# Fitting a minibinder to 2-hydroxychromene-2-carboxylate isomerase

How does a small helical protein cover a nonpolar surface that is ringed with charges? This site on a bacterial 2-hydroxychromene-2-carboxylate isomerase sets leucine, valine and glycine beside lysine, arginine and acidic residues, so a binder has to accommodate both kinds of chemistry. All structures and outcomes here are computed rather than measured, with each edit judged by how a structure predictor scores the interface.

Target sequence: MATLELFYDFVSPYSYFASTRVEALAARTGATLRFRPFLLGGVLKATDNKAPADTPAKYAHLKVDTARWAKRLGVPFRFPTVHPFSTVLAMRCALAAEVRGQLVPFTHAAFRAAWAEDRDLTKPEVLAGIASSVGLDGPALVAAAPDFKAALVANTEEAVRRGSFGAPSLFVGDELFVGNDRLDFVEEALRGA

Starting binder, 63 residues: GLATAFLILELFVGDNPEAEKLSDEELARRMREEFRREGLDSSGFSDEEIVRAVREMFRRFRR

Modelled complex:
């Protein structure tokens, strides 16, 4: 049985798109799916890669390209008023939600909040509301987030060691695919496993 | 290593938005304290390198 891992950061619109697709992909291929929070900023620095926001032409195109993808996928989408935004608290909240058995519902709610509802994920009260919406004690989850700094660093360092240079990063076993636009290749790899 | 230092820096910036208003000297001091707390030796970086990295990180998250 093959394992599909999705490394993601809430700041990444392509991570949002991939997150809407990987459960169905895993189901139709019989793969075991794991959601893996990490920090895109750390990955980019470790690999000497530049964020699209550092190149005006790339960033202008990102806004066009993400709108095209959202339309094709039929997912709710609104480019955030403030982007990029820090996700260090939100990603630790995702790890806290994981210990509480709600990683996947929290992940979906947080992606929608950022990329469909233009909500500010840097705010503890926003994250508490997201956590409450998936059945968690929101304030307690946010208060627990500091405990997950080491885990978040470890996930980010693991992704870099395994060759990640961007988000989303998908692994079929040891085989890396980077980008929402690579899921057809991910499916091929899962079927050949 | 460098990737770990950058992650600590990113965590610091995200958790301490008010630090953007600090002088370069104070920011370097605060950041070295944070590296020390996390067990990372920062002696291989100049104050100027640390400050430049932190200021770039603050700019990134204000877009």

The binder's helix 1 makes most of the starting contacts, with others from helices 3 and 4 and the tail. Each round makes one edit to the incumbent, the best design so far.

## Round 1: E38F

Glu38 in binder helix 3 forms a salt bridge with target Lys149. Replacing it with phenylalanine is predicted to be harmful. The ring rests against Lys149 and binder Asp15 gains a bridge to that lysine, but binder Leu11 and Glu34 lose their contacts with it. The new interactions apparently do not repay those lost.

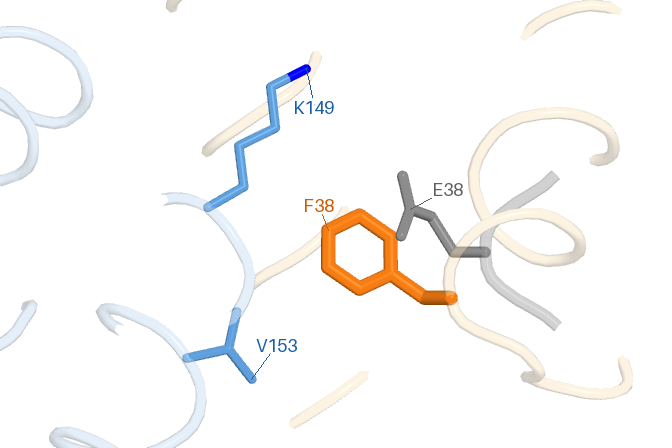
E38F, with the old side chain gray, the new one orange, and target Lys149 and Val153 blue. In every panel, a dashed line is a polar contact in that particular model; only those that persist from model to model count as bonds in the text.

## Round 2: G14V

Gly14 in helix 1, which only grazes target Ser86 and Val88, becomes valine. The variant is far inferior by the score and cannot be placed reliably on the target. A branched side chain may not fit where the helix passes so close.

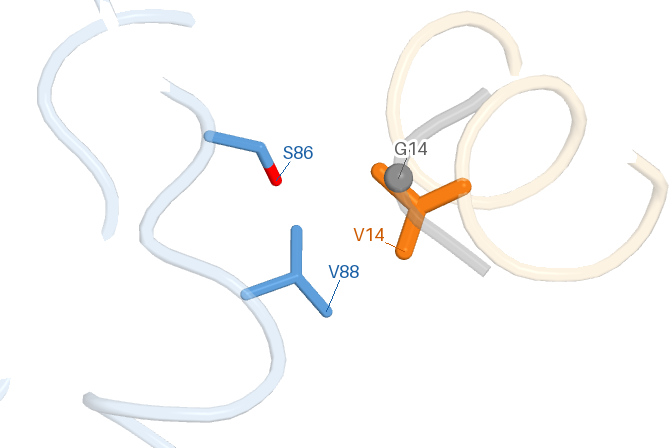
G14V beside target Ser86 and Val88.

## Round 3: F6V

Valine replaces Phe6 in helix 1, whose ring lies against target Gly41, Gly42 and Lys45. This design is predicted to bind worse, and its pose is uncertain. Glycines leave the target backbone exposed, and a broad ring probably covers it better than a short side chain.

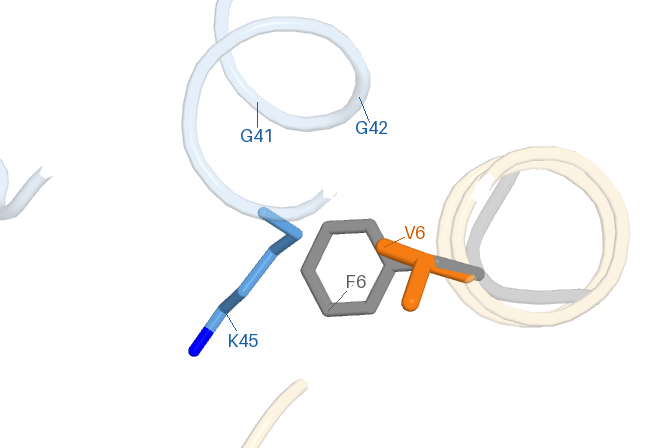
F6V with target Gly41, Gly42 and Lys45.

## Round 4: R63F

The binder's terminal Arg63 hydrogen-bonds to the backbone of target Ala53. Phenylalanine here is predicted to be very harmful, and no dependable pose emerges. Its side chain cannot donate that bond and may also be poorly suited to an exposed tail.

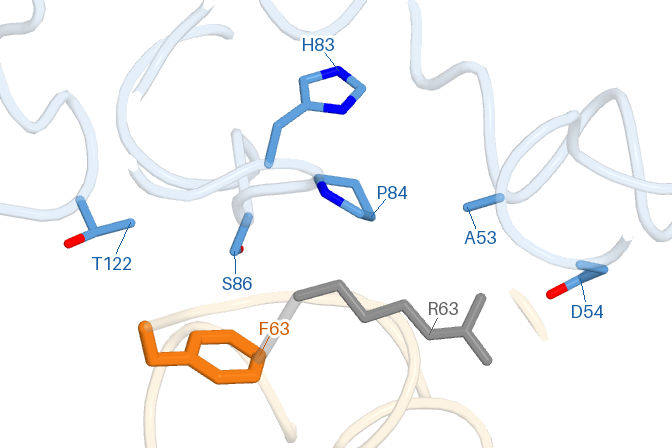
R63F laid onto the incumbent's pose, near target Ala53, Asp54 and His83.

## Round 5: L11K

Leu11 in helix 1 nestles among target Val88, Arg92 and Lys149. With lysine in its place, the design is predicted to bind far worse. The modelled complex is unreliable, but a likely cause is positive charge pushed into a nonpolar contact between two basic residues.

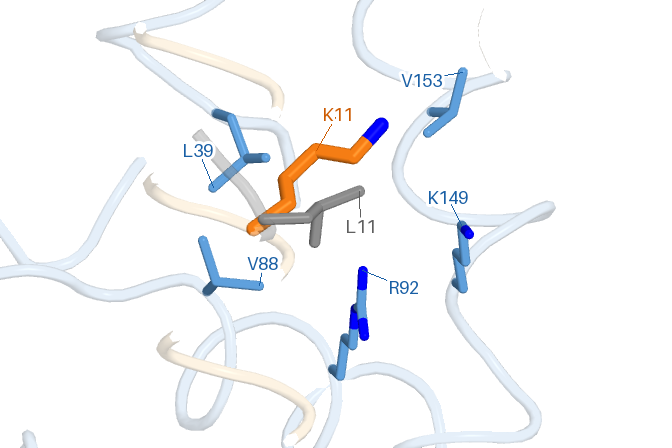
L11K among target Leu39, Val88, Arg92, Lys149 and Val153.

## Round 6: E38K

This edit reverses the charge of binder Glu38, a salt-bridge partner of target Lys149. By the score, the result is far inferior, with no trustworthy placement. Repulsion from Lys149 would explain why lysine costs more here than neutral phenylalanine does.

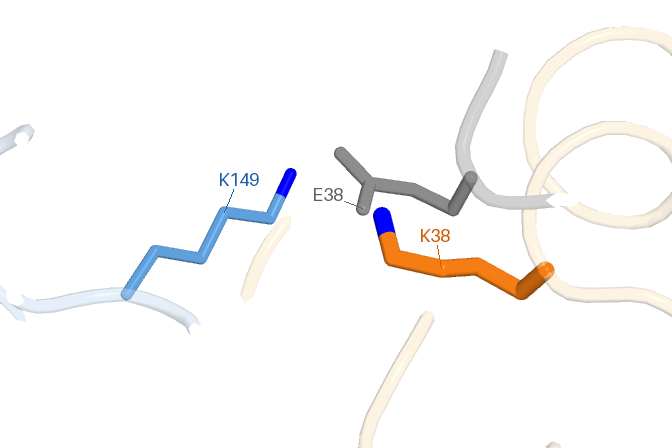
E38K next to target Lys149.

## Round 7: L7W

Tryptophan replaces Leu7 of helix 1, which contacts target Leu39, Gly42, Val153 and Thr156. Predicted binding is much worse, and the pose is left unresolved. The double ring is probably too bulky for the space that leucine occupies.

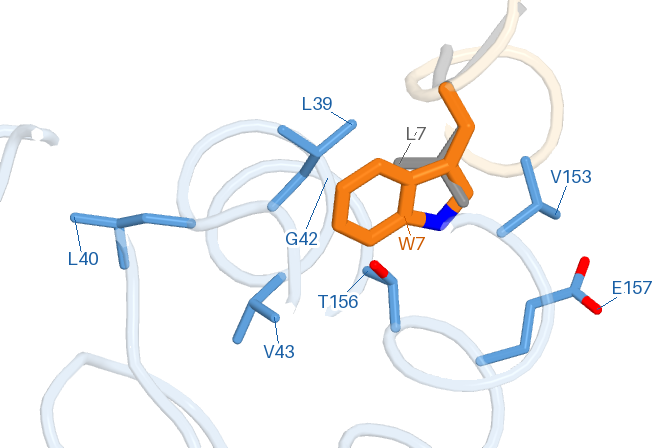
L7W laid onto the incumbent's pose, amid target Leu39, Gly42, Val153 and Thr156.

## Round 8: L11I

Binder Leu11, against target Val88, Arg92 and Lys149, changes to its isomer isoleucine. The edit is predicted to be helpful and enters the incumbent. Ile11 keeps Val88 and Lys149 while trading Arg92 for target Leu39. Moving the branch point seems to turn the side chain toward a more nonpolar neighbor, without the charge that lysine brings.

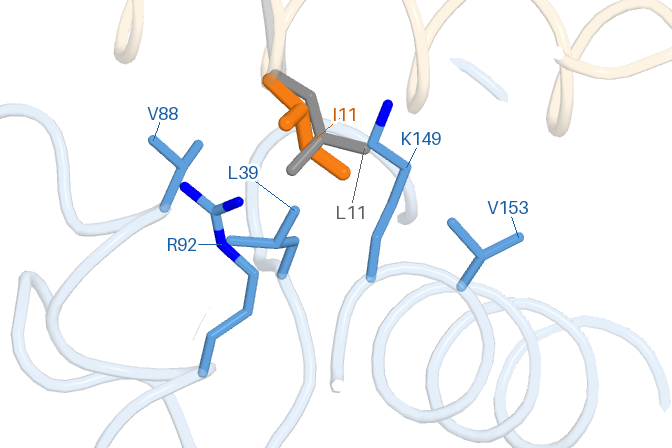
L11I among target Leu39, Val88, Arg92, Lys149 and Val153.

## Round 9: F12Y

Phe12 in helix 1 has no consistent contact with the target, and tyrosine adds a hydroxyl to it. The change is predicted to be harmless but offers no advantage, so the incumbent stands. Tyr12 likewise stays clear of the target, which may explain the tolerance, although binder Phe61 picks up a contact with target Pro84.

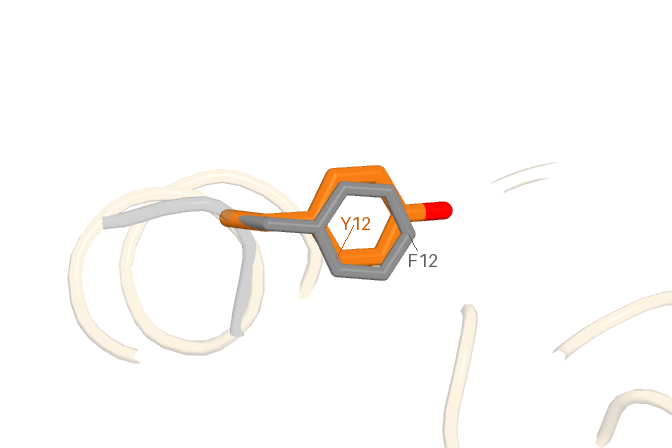
F12Y, with no target residue close enough to draw.

## Round 10: F61R

Arginine replaces Phe61 of helix 4, which covers the target loop at Pro84, Phe85 and Ser86. The variant is predicted to bind far worse and has no convincing pose. A flexible, charged side chain is presumably a poor substitute for a flat ring on this loop.

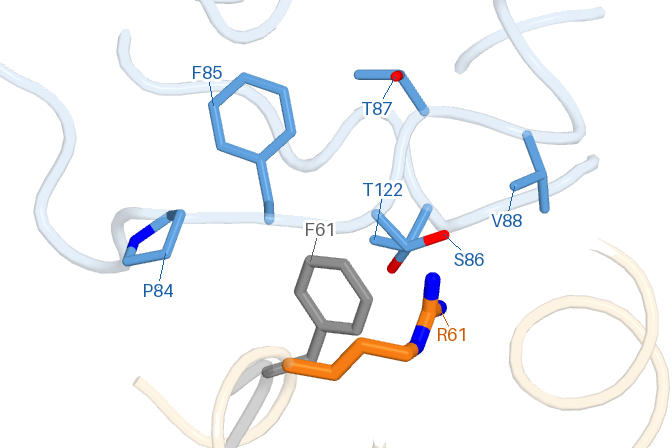
F61R laid onto the incumbent's pose, by target Pro84, Phe85 and Ser86.

## Round 11: I11V

Binder Ile11 touches target Leu39, Val88 and Lys149, and valine shortens it by one carbon. This small trim is predicted to be very harmful, leaving the binding mode uncertain. Since valine shares isoleucine's branching next to the backbone, the position appears to need reach as well as shape and nonpolar character.

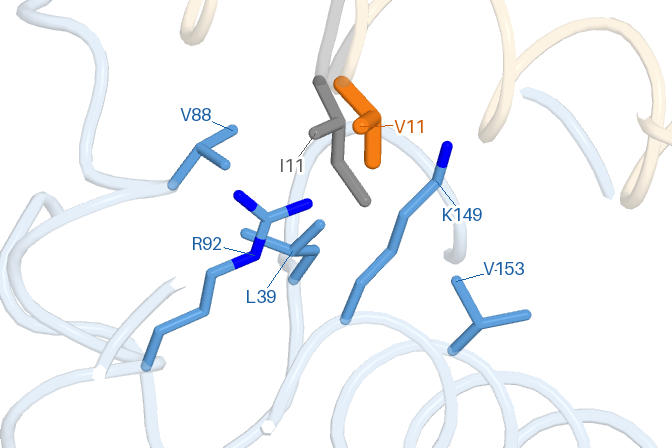
I11V among target Leu39, Val88, Arg92, Lys149 and Val153.

## Round 12: D15S

Asp15 in helix 1, which forms a salt bridge with target Arg92, becomes serine. The design is far inferior by the score, and its contacts cannot be assigned with confidence. Serine is polar but uncharged, suggesting that the charge pair helps hold the helix in place.

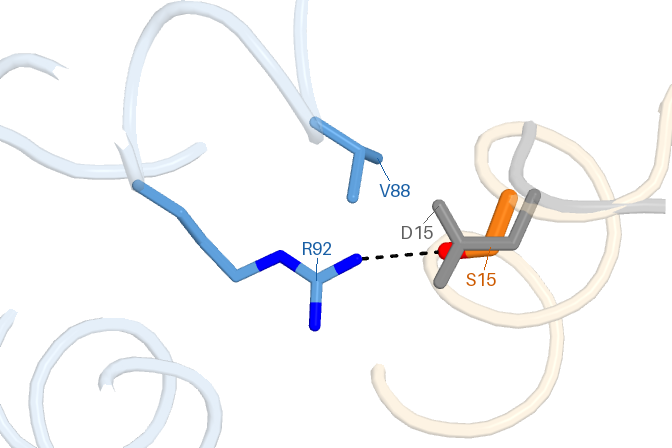
D15S near target Val88 and Arg92.

## Round 13: F6Q

In the incumbent, binder Phe6 leans on target Lys45. Glutamine at this position is predicted to bind worse. Gln6 still touches Lys45, so the contacts alone do not explain the loss. Together with F6V, it hints that a broad aromatic surface matters here.

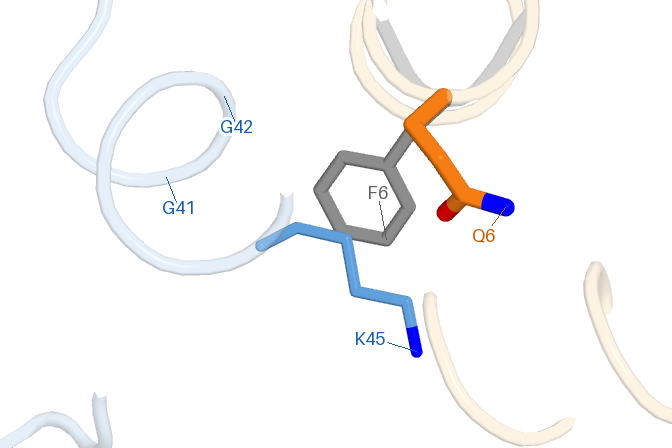
F6Q with target Gly41, Gly42 and Lys45.

## Round 14: M57Q

Met57 in helix 4 makes no lasting contact with the target and changes to the more polar glutamine. The variant is superior by the score, making L11I/M57Q the incumbent. Gln57 has no regular target partner either, so direct contacts do not account for the gain. An effect within the binder is possible.

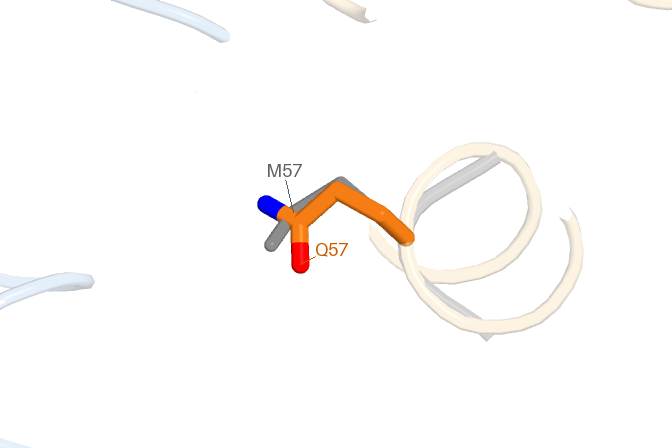
M57Q, with no target residue close enough to draw.

## Round 15: F61Y

Tyrosine replaces binder Phe61 over target Pro84, Phe85 and Ser86. Predicted binding is essentially unchanged, and the incumbent keeps phenylalanine. Tyr61 holds Phe85 and Ser86 but not Pro84, while binder Glu10 shifts from target Val88 to Leu39. Set against F61R, this suggests that the ring is the important feature.

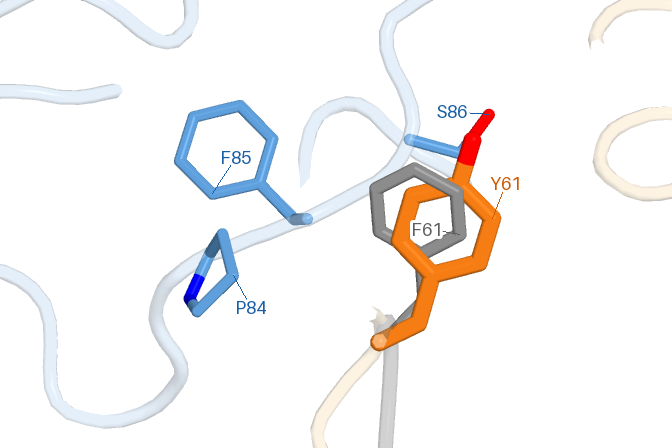
F61Y by target Pro84, Phe85 and Ser86.

## Round 16: E34D

Glu34 in helix 3 forms a salt bridge with target Lys149, and aspartate offers the same charge on a shorter chain. The edit is predicted to be harmful. Asp34 only brushes the lysine, so glutamate's extra carbon is probably needed to span the gap.

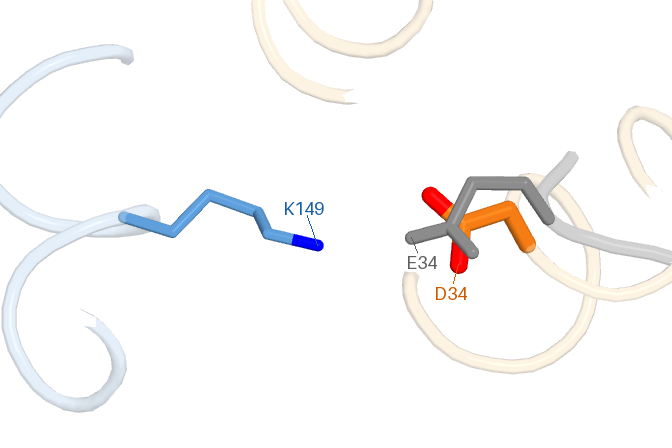
E34D next to target Lys149.

## Round 17: A3L

Ala3, near the start of helix 1, scarcely reaches target Ala46. With leucine there, the design is predicted to bind better and becomes the incumbent. Leu3 contacts target Gly42, Ala46, Glu157 and Val160. Elsewhere, binder Ile8 gains target Lys149 and binder Leu7 loses Gly42. The larger side chain probably fills unused space between target helices.

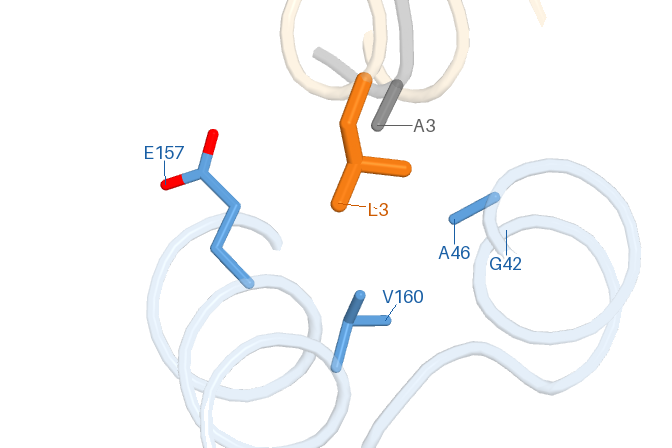
A3L with target Gly42, Ala46, Glu157 and Val160.

## The resulting design: A3L/L11I/M57Q

The best design overall carries A3L/L11I/M57Q. It is predicted to bind far better than the start, and its interface is modelled with confidence.

Final sequence: GLLTAFLILEIFVGDNPEAEKLSDEELARRMREEFRREGLDSSGFSDEEIVRAVREQFRRFRR

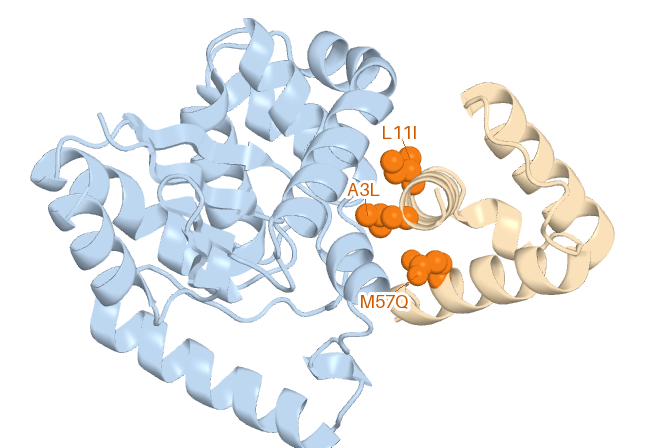
The final complex, with the target pale blue, the binder pale orange, and the side chains changed by A3L/L11I/M57Q as orange spheres.

## What this target wants from a binder

The predictions favor a helix with closely sized nonpolar side chains: leucine at binder position 3 near target Ala46 and Val160, leucine at 7 against Leu39 and Val153, and isoleucine at 11 against Leu39 and Val88. Aromatic rings suit the flanks, with phenylalanine at 6 over target Gly42 and Lys45, and phenylalanine or tyrosine at 61 on Phe85 and Ser86.

They also favor acids that reach the target's basic residues: binder Asp15 for Arg92, and Glu34 and Glu38 for Lys149. Binder Thr4, Glu10 and Arg60 keep polar contacts with target Glu157, the Gly42 backbone and Asp54, respectively, though no edit tests them. Glutamine is preferred to methionine at 57, for reasons that remain unclear.

The predictions argue against added bulk at binder positions 7 and 14, positive charge at 11, 38 and 61, shorter side chains at 11 and 34, loss of the ring at 6 or the acids at 15 and 38, and phenylalanine at 63.